# Varying a minibinder against a Psychromonas YqcC-like domain-containing protein

Target sequence: MLKIESELKKRRLILPLLTALEDELRNKGLWQEIKPDQQALDSREPFAIDSLSFVQWLQFIFLDKMAKLVRLPQPLPSGMQVLPMAQEYFKSLPVNSAEITDIIGRIDLLFSE

Starting binder: SEEEELRERLRRMLRENRAFIELNPEPFWEYYLRGEEPSEEDRAAFDAIMADREAIVDSLIRFLRRP

Every structure here was computed, and every binding outcome was inferred from those models, not measured.

## The first helix and the binder's far end

The first variant changed N to I at position 17 and R to G at position 65. N17 had hydrogen-bonded to the backbone of target G79, M80 and Q81, and R65 had formed a salt bridge with target E88. Predicted binding was greatly reduced, so the starting design remained the incumbent. No reliable pose emerged, perhaps because neither replacement could make those polar contacts.

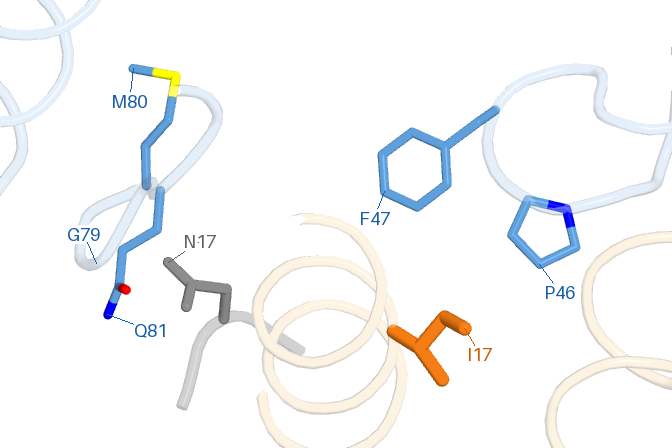
N (gray) to I (orange) at position 17, overlaid on the incumbent's pose near target G79, M80 and Q81 (blue). Throughout, dashed lines are the polar contacts of just the one model drawn; the discussion ignores those that don't recur across predictions.

E to L at position 16 replaced a hydrogen-bond partner of target Q81. This variant scored far below the incumbent. It could not be placed with confidence, suggesting that the site needed a polar side chain.

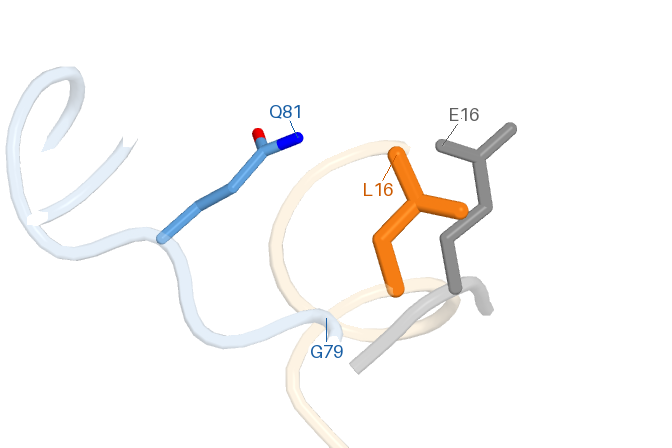
E to L at position 16, beside target G79 and Q81.

E to P at position 2 altered a residue that only grazed target K91. Predicted binding was essentially unchanged, and the incumbent stayed. Proline made no lasting target contact, and probably disturbed little so near the helix's start.

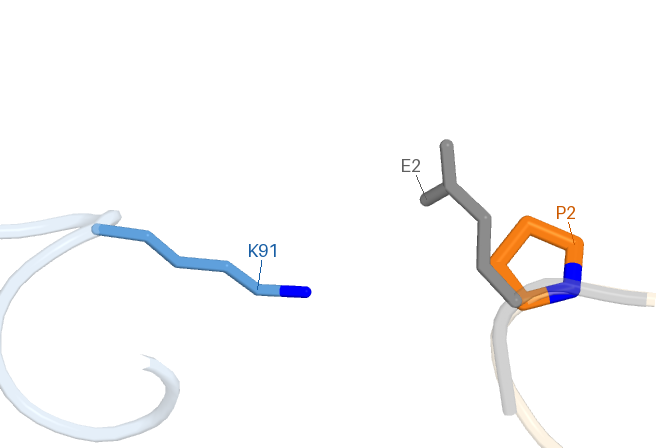
E to P at position 2, beside target K91.

N to L at position 17 was paired with R to L at position 66. N17 had bonded to the target's G79–Q81 backbone, while R66 had brushed target Y89. Predicted binding was much weaker, with no dependable pose. Like isoleucine, leucine has no side-chain hydrogen-bond donor, which pointed to position 17, although neither variant isolated it.

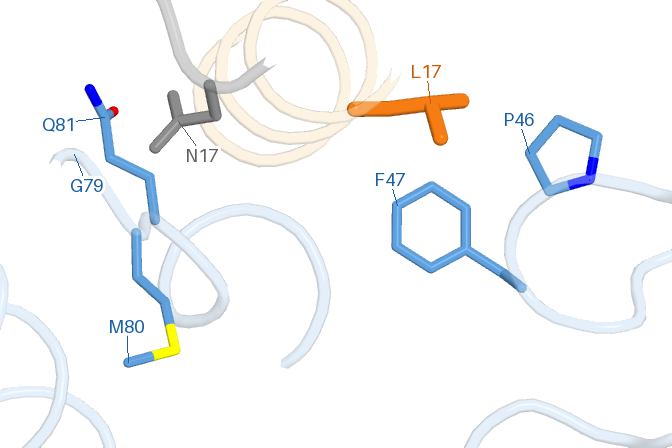
N to L at position 17, overlaid on the incumbent's pose near target G79, M80 and Q81.

Next came L to I at position 64 and R to E at position 65. L64 had rested against target F54, M85 and E88, the last also R65's salt-bridge partner. The pair was predicted to diminish binding sharply. The pose was uncertain, but glutamate may have repelled target E88, or β-branched isoleucine may have fitted poorly.

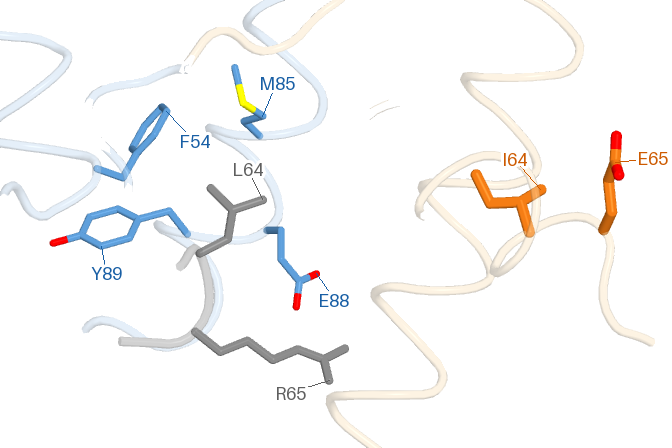
L to I at position 64 and R to E at position 65, overlaid on the incumbent's pose near target F54, M85 and E88.

F to Y at position 20 added a hydroxyl to a ring nestled among target W57, F62, M80 and V82. Predicted binding was reduced. Y20 held no steady contact, and binder N17 lost its hydrogen bond to target M80. Burying a hydroxyl in this nonpolar patch was probably costly.

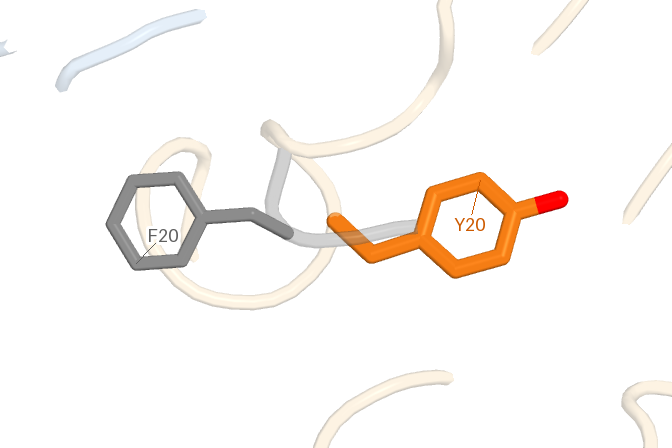
F to Y at position 20, with the old binder overlaid on the new pose.

L to N at position 10 and M to Q at position 50 replaced residues that lightly touched target M85 and P46, respectively. The variant was expected to be a far weaker binder and had no trustworthy pose. Such faint contacts did not explain this; the polar replacements may have destabilized the binder's fold.

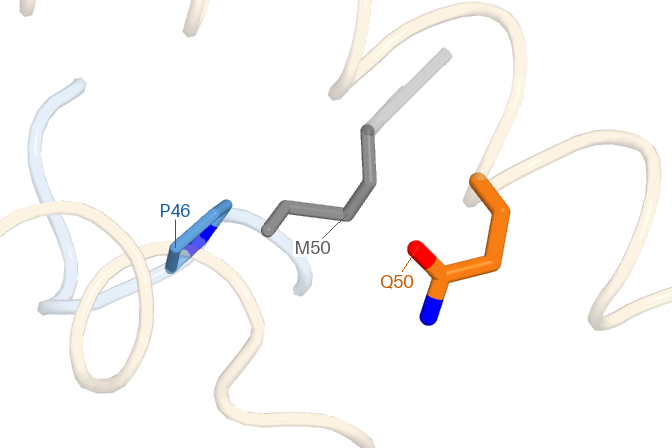
M to Q at position 50, overlaid on the incumbent's pose near target P46.

## The target's K65 helix and R44–I49 loop

Another variant combined N to L at position 24 with W to F at position 29. N24 had hydrogen-bonded to target W57 and, through its backbone, K65; W29 had lain against target K65, K68 and L69. Predicted binding improved, making this the incumbent.

L24 left target W57 but kept the backbone bond and leaned on K65, while F29 retained tryptophan's partners. Binder F20 gained target M66 and P77 while losing V82, and binder L23 reached target L69. Better nonpolar packing was a plausible cause, though neither mutation could be credited alone.

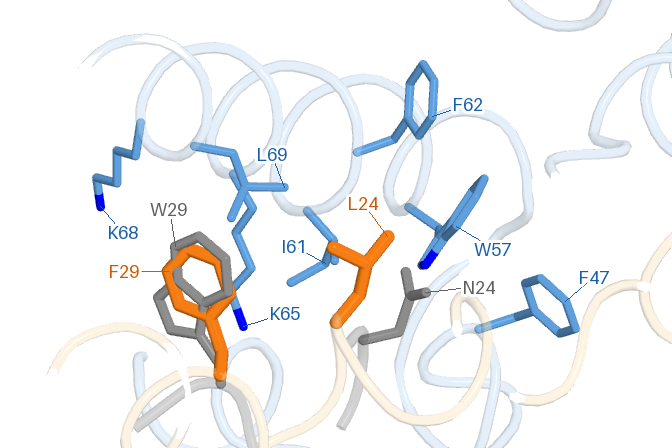
N to L at position 24 and W to F at position 29, near target W57, K65, K68 and L69.

On that background came L to F at position 60 and L to V at position 64. L60 had touched target F47 and I49, and L64 target F54, M85 and E88. The variant scored far below the incumbent. F60 added target M85, V64 lost target F54, and hydrogen bonds from binder E16 and E26 to target Q81 and S43 disappeared. The larger ring may have shifted the binder.

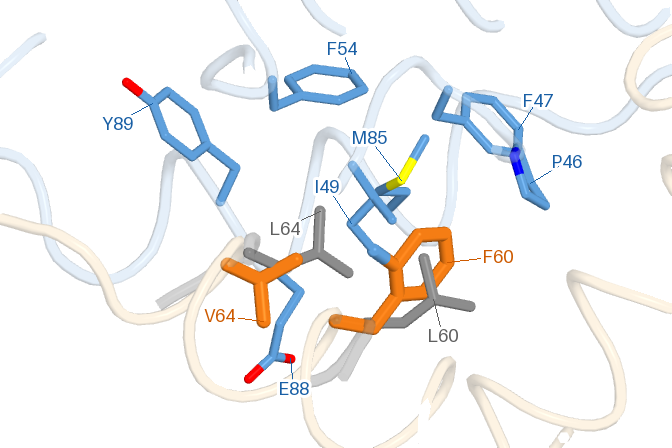
L to F at position 60 and L to V at position 64, near target F47, F54 and M85.

F to D at position 29 accompanied G to S at position 35. F29 had covered target K65, K68 and L69, while G35 had skimmed target Q74. Predicted binding fell steeply. D29 formed a salt bridge with target K65 but lost the other two partners, and S35 hydrogen-bonded to target Q74. The new polar bonds apparently could not replace the ring's packing.

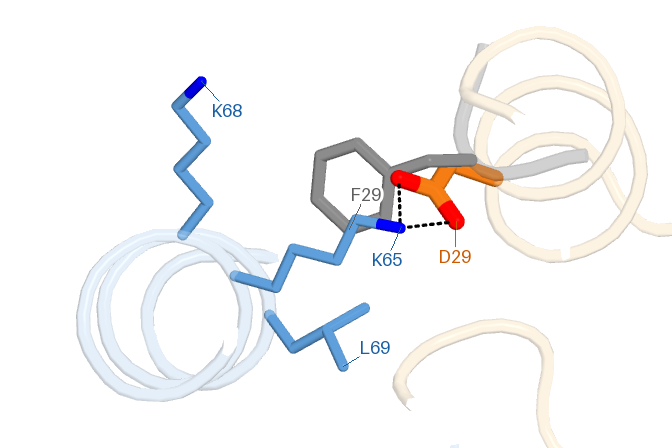
F to D at position 29, beside target K65, K68 and L69.

P to I at position 25 changed a loop residue lying against target R44 and E45. Predicted binding was stronger, and the mutation was carried forward. I25 kept only target R44, and backbone hydrogen bonds from binder L24 and E26 were lost. The contacts did not explain the gain, though removing proline may have relaxed the loop.

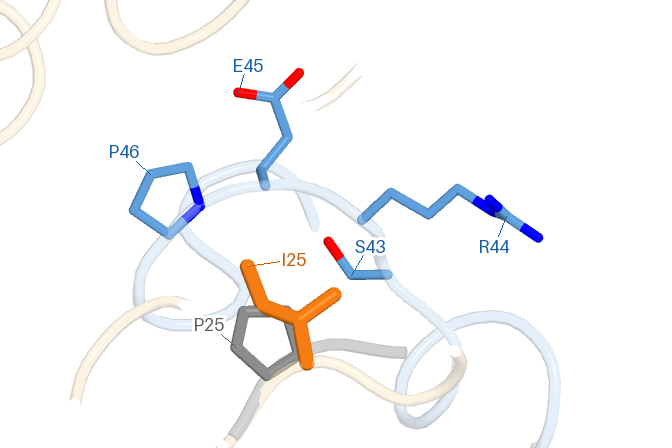
P to I at position 25, beside target R44 and E45.

## The patch around target P77 and M80

F to G at position 20 was tried with F to W at position 29. F20 had contacted target M66, P77 and M80, and F29 target K65, K68 and L69. The variant scored about level with the incumbent and was not kept. G20 scarcely reached target M80, while W29 held the same partners. Binder L24 gained target M80, and binder I25 gained target E45 and P46, possibly compensating for the missing ring.

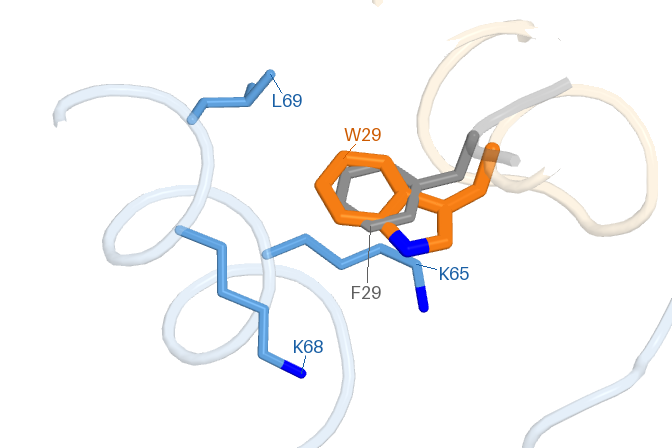
F to W at position 29, beside target K65, K68 and L69.

F to L at position 20 came with L to K at position 23. Both old residues had touched target P77, with F20 also meeting target M66 and M80, and L23 target L69. Predicted binding was greatly reduced. L20 lost target M66 and K23 only brushed P77, suggesting that the pair covered this hydrophobic patch poorly.

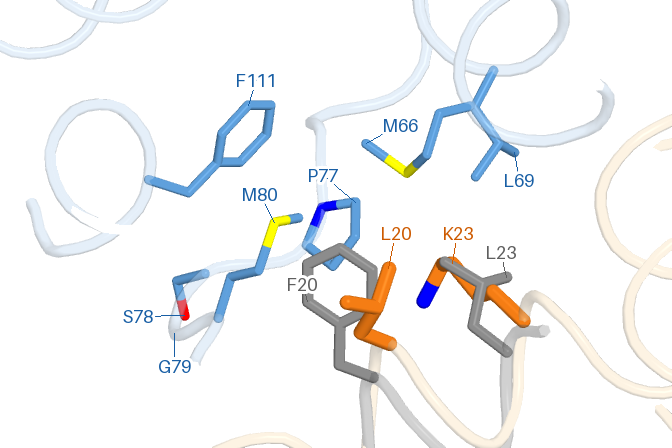
F to L at position 20 and L to K at position 23, near target M66, L69, P77 and M80.

L to E at position 6 and L to F at position 23 followed. L6 had sat against target E88, and L23 against target L69 and P77. Together they were predicted to diminish binding severely. F23 kept both partners, but E6 put a negative charge beside target E88, which lost its salt bridge with binder R65. Repulsion was a likely contributor, although binder F29 also lost target L69.

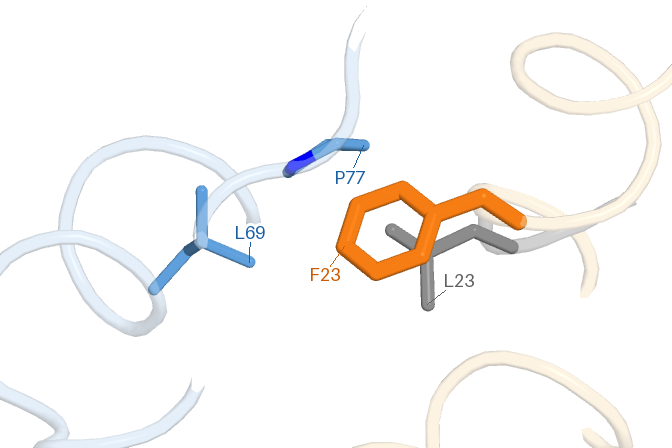
L to F at position 23, beside target L69 and P77.

F to L at position 20 was then paired with R to W at position 66. F20 had covered target M66, P77 and M80, whereas R66 had grazed target L52, S53 and Y89. Predicted binding was weaker. L20 retained only target M80 and W66 found no stable partner, so lost packing with little compensation may have been responsible.

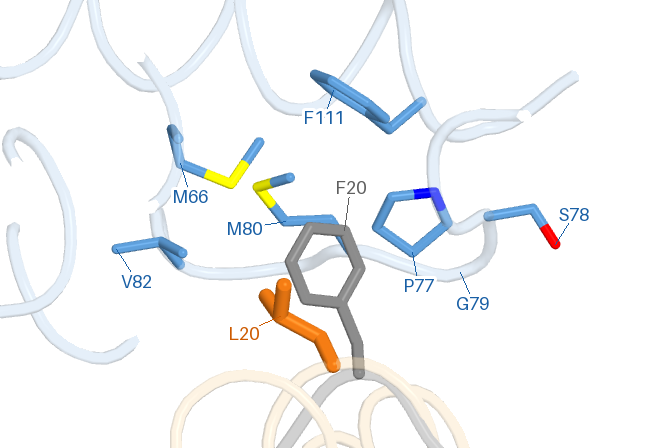
F to L at position 20, near target M66, P77 and M80.

## Around target F47 and the G79–Q81 loop

L to Y at position 60 replaced a side chain resting on target F47 and I49. The variant was expected to be a much weaker binder. Y60 added target P46 and M85, but binder F63 lost target F47 and binder L64 lost target F54. As with phenylalanine here, a bulky ring seemed to displace its neighbors.

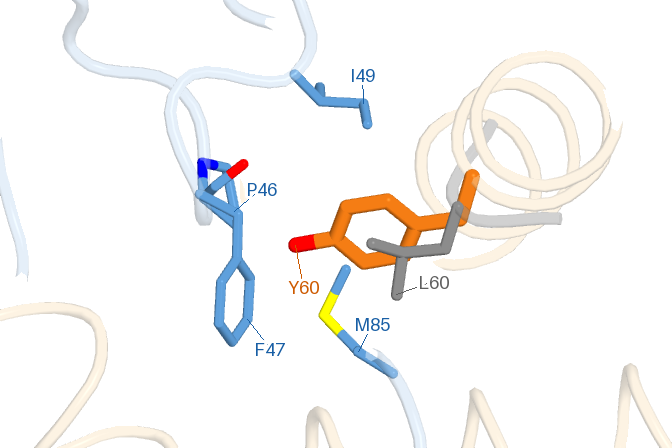
L to Y at position 60, near target P46, F47, I49 and M85.

F to S at position 63 joined L to V at position 64. F63 had spanned target F47, I49, S53 and F54, and L64 target F54, M85 and E88. Predicted binding was about the same, and the incumbent stayed. S63 made only glancing contacts, but V64 kept its partners and added target Y89, while binder L60 gained target M85. This repacking may have offset the lost ring. It also suggested that valine alone had not caused the earlier drop alongside F60.

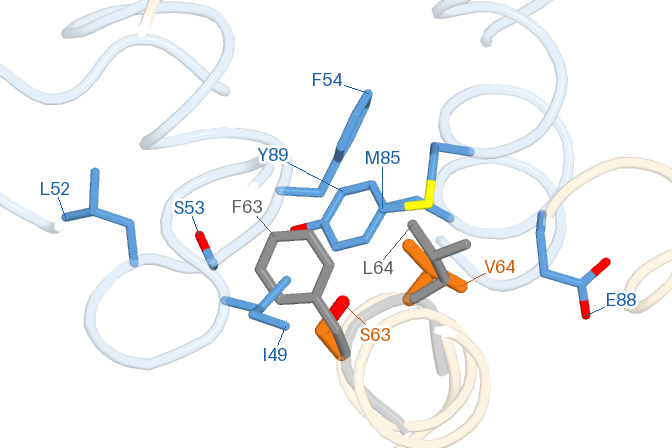
F to S at position 63 and L to V at position 64, near target I49, F54, M85 and Y89.

N to S at position 17 was combined with R to Y at position 66. N17 had lain along target G79–Q81, bonding to the backbone of G79 and Q81; R66 had skimmed target L52, S53 and Y89. The pair was predicted to boost binding, and the variant became the incumbent.

S17 preserved both hydrogen bonds, and Y66 made no persistent contact. Binder A19 and P67 gained target P77 and Y89, respectively. A smaller polar side chain may have let the helix settle closer, though the mutations were not separated.

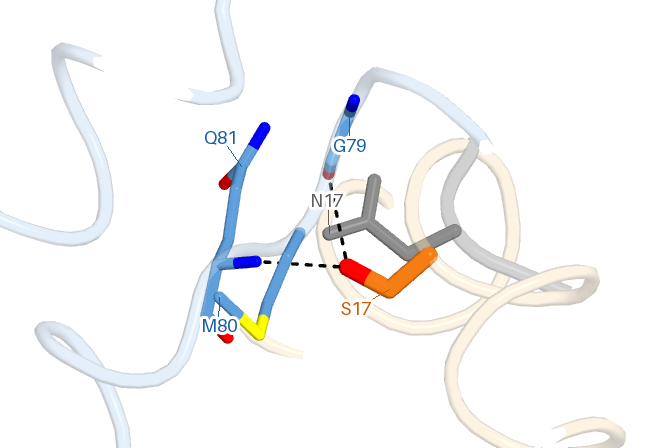
N to S at position 17, beside target G79, M80 and Q81.

L to A at position 14 shortened a residue in faint contact with target F47. Predicted binding was practically unchanged, and the mutation was not retained. A14 had no steady partner, suggesting that this side chain contributed little at the interface.

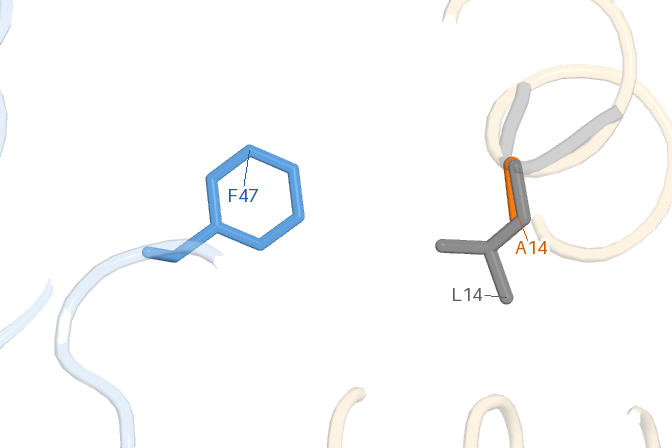
L to A at position 14, beside target F47.

## The whole interface

The best design carried S17, L24, I25, F29 and Y66, and its predicted binding was far stronger than the starting design's, with a confidently modelled interface.

Final binder: SEEEELRERLRRMLRESRAFIELLIEPFFEYYLRGEEPSEEDRAAFDAIMADREAIVDSLIRFLRYP

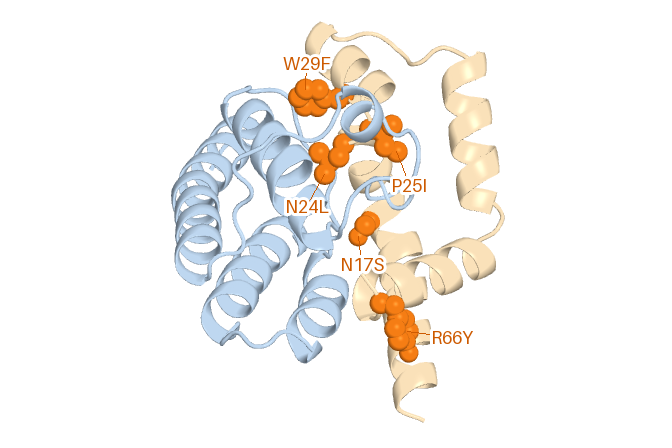
The final complex, with the target pale blue, the binder pale orange and the mutated side chains as orange spheres.

The predictions favored polar binder residues facing the target's G79–Q81 loop: glutamate at position 16 and a small hydrogen-bond donor at 17, with leucine best avoided at both and isoleucine at 17. Across target K65, M66, L69 and P77, they favored nonpolar cover from binder F20, L23, L24 and an aromatic ring at 29, with I25 against target R44. Tyrosine or leucine at 20 accompanied weaker predicted binding, although glycine was tolerated alongside W29.

On the binder's fourth helix, the models preferred leucine to an aromatic ring at 60, against target F47 and I49. Binder F63 and L64 covered target F54, but could give way together to serine and valine. Near target E88, the predictions favored keeping binder R65 and avoiding acidic side chains at positions 6 and 65, though that advice rested on paired mutations.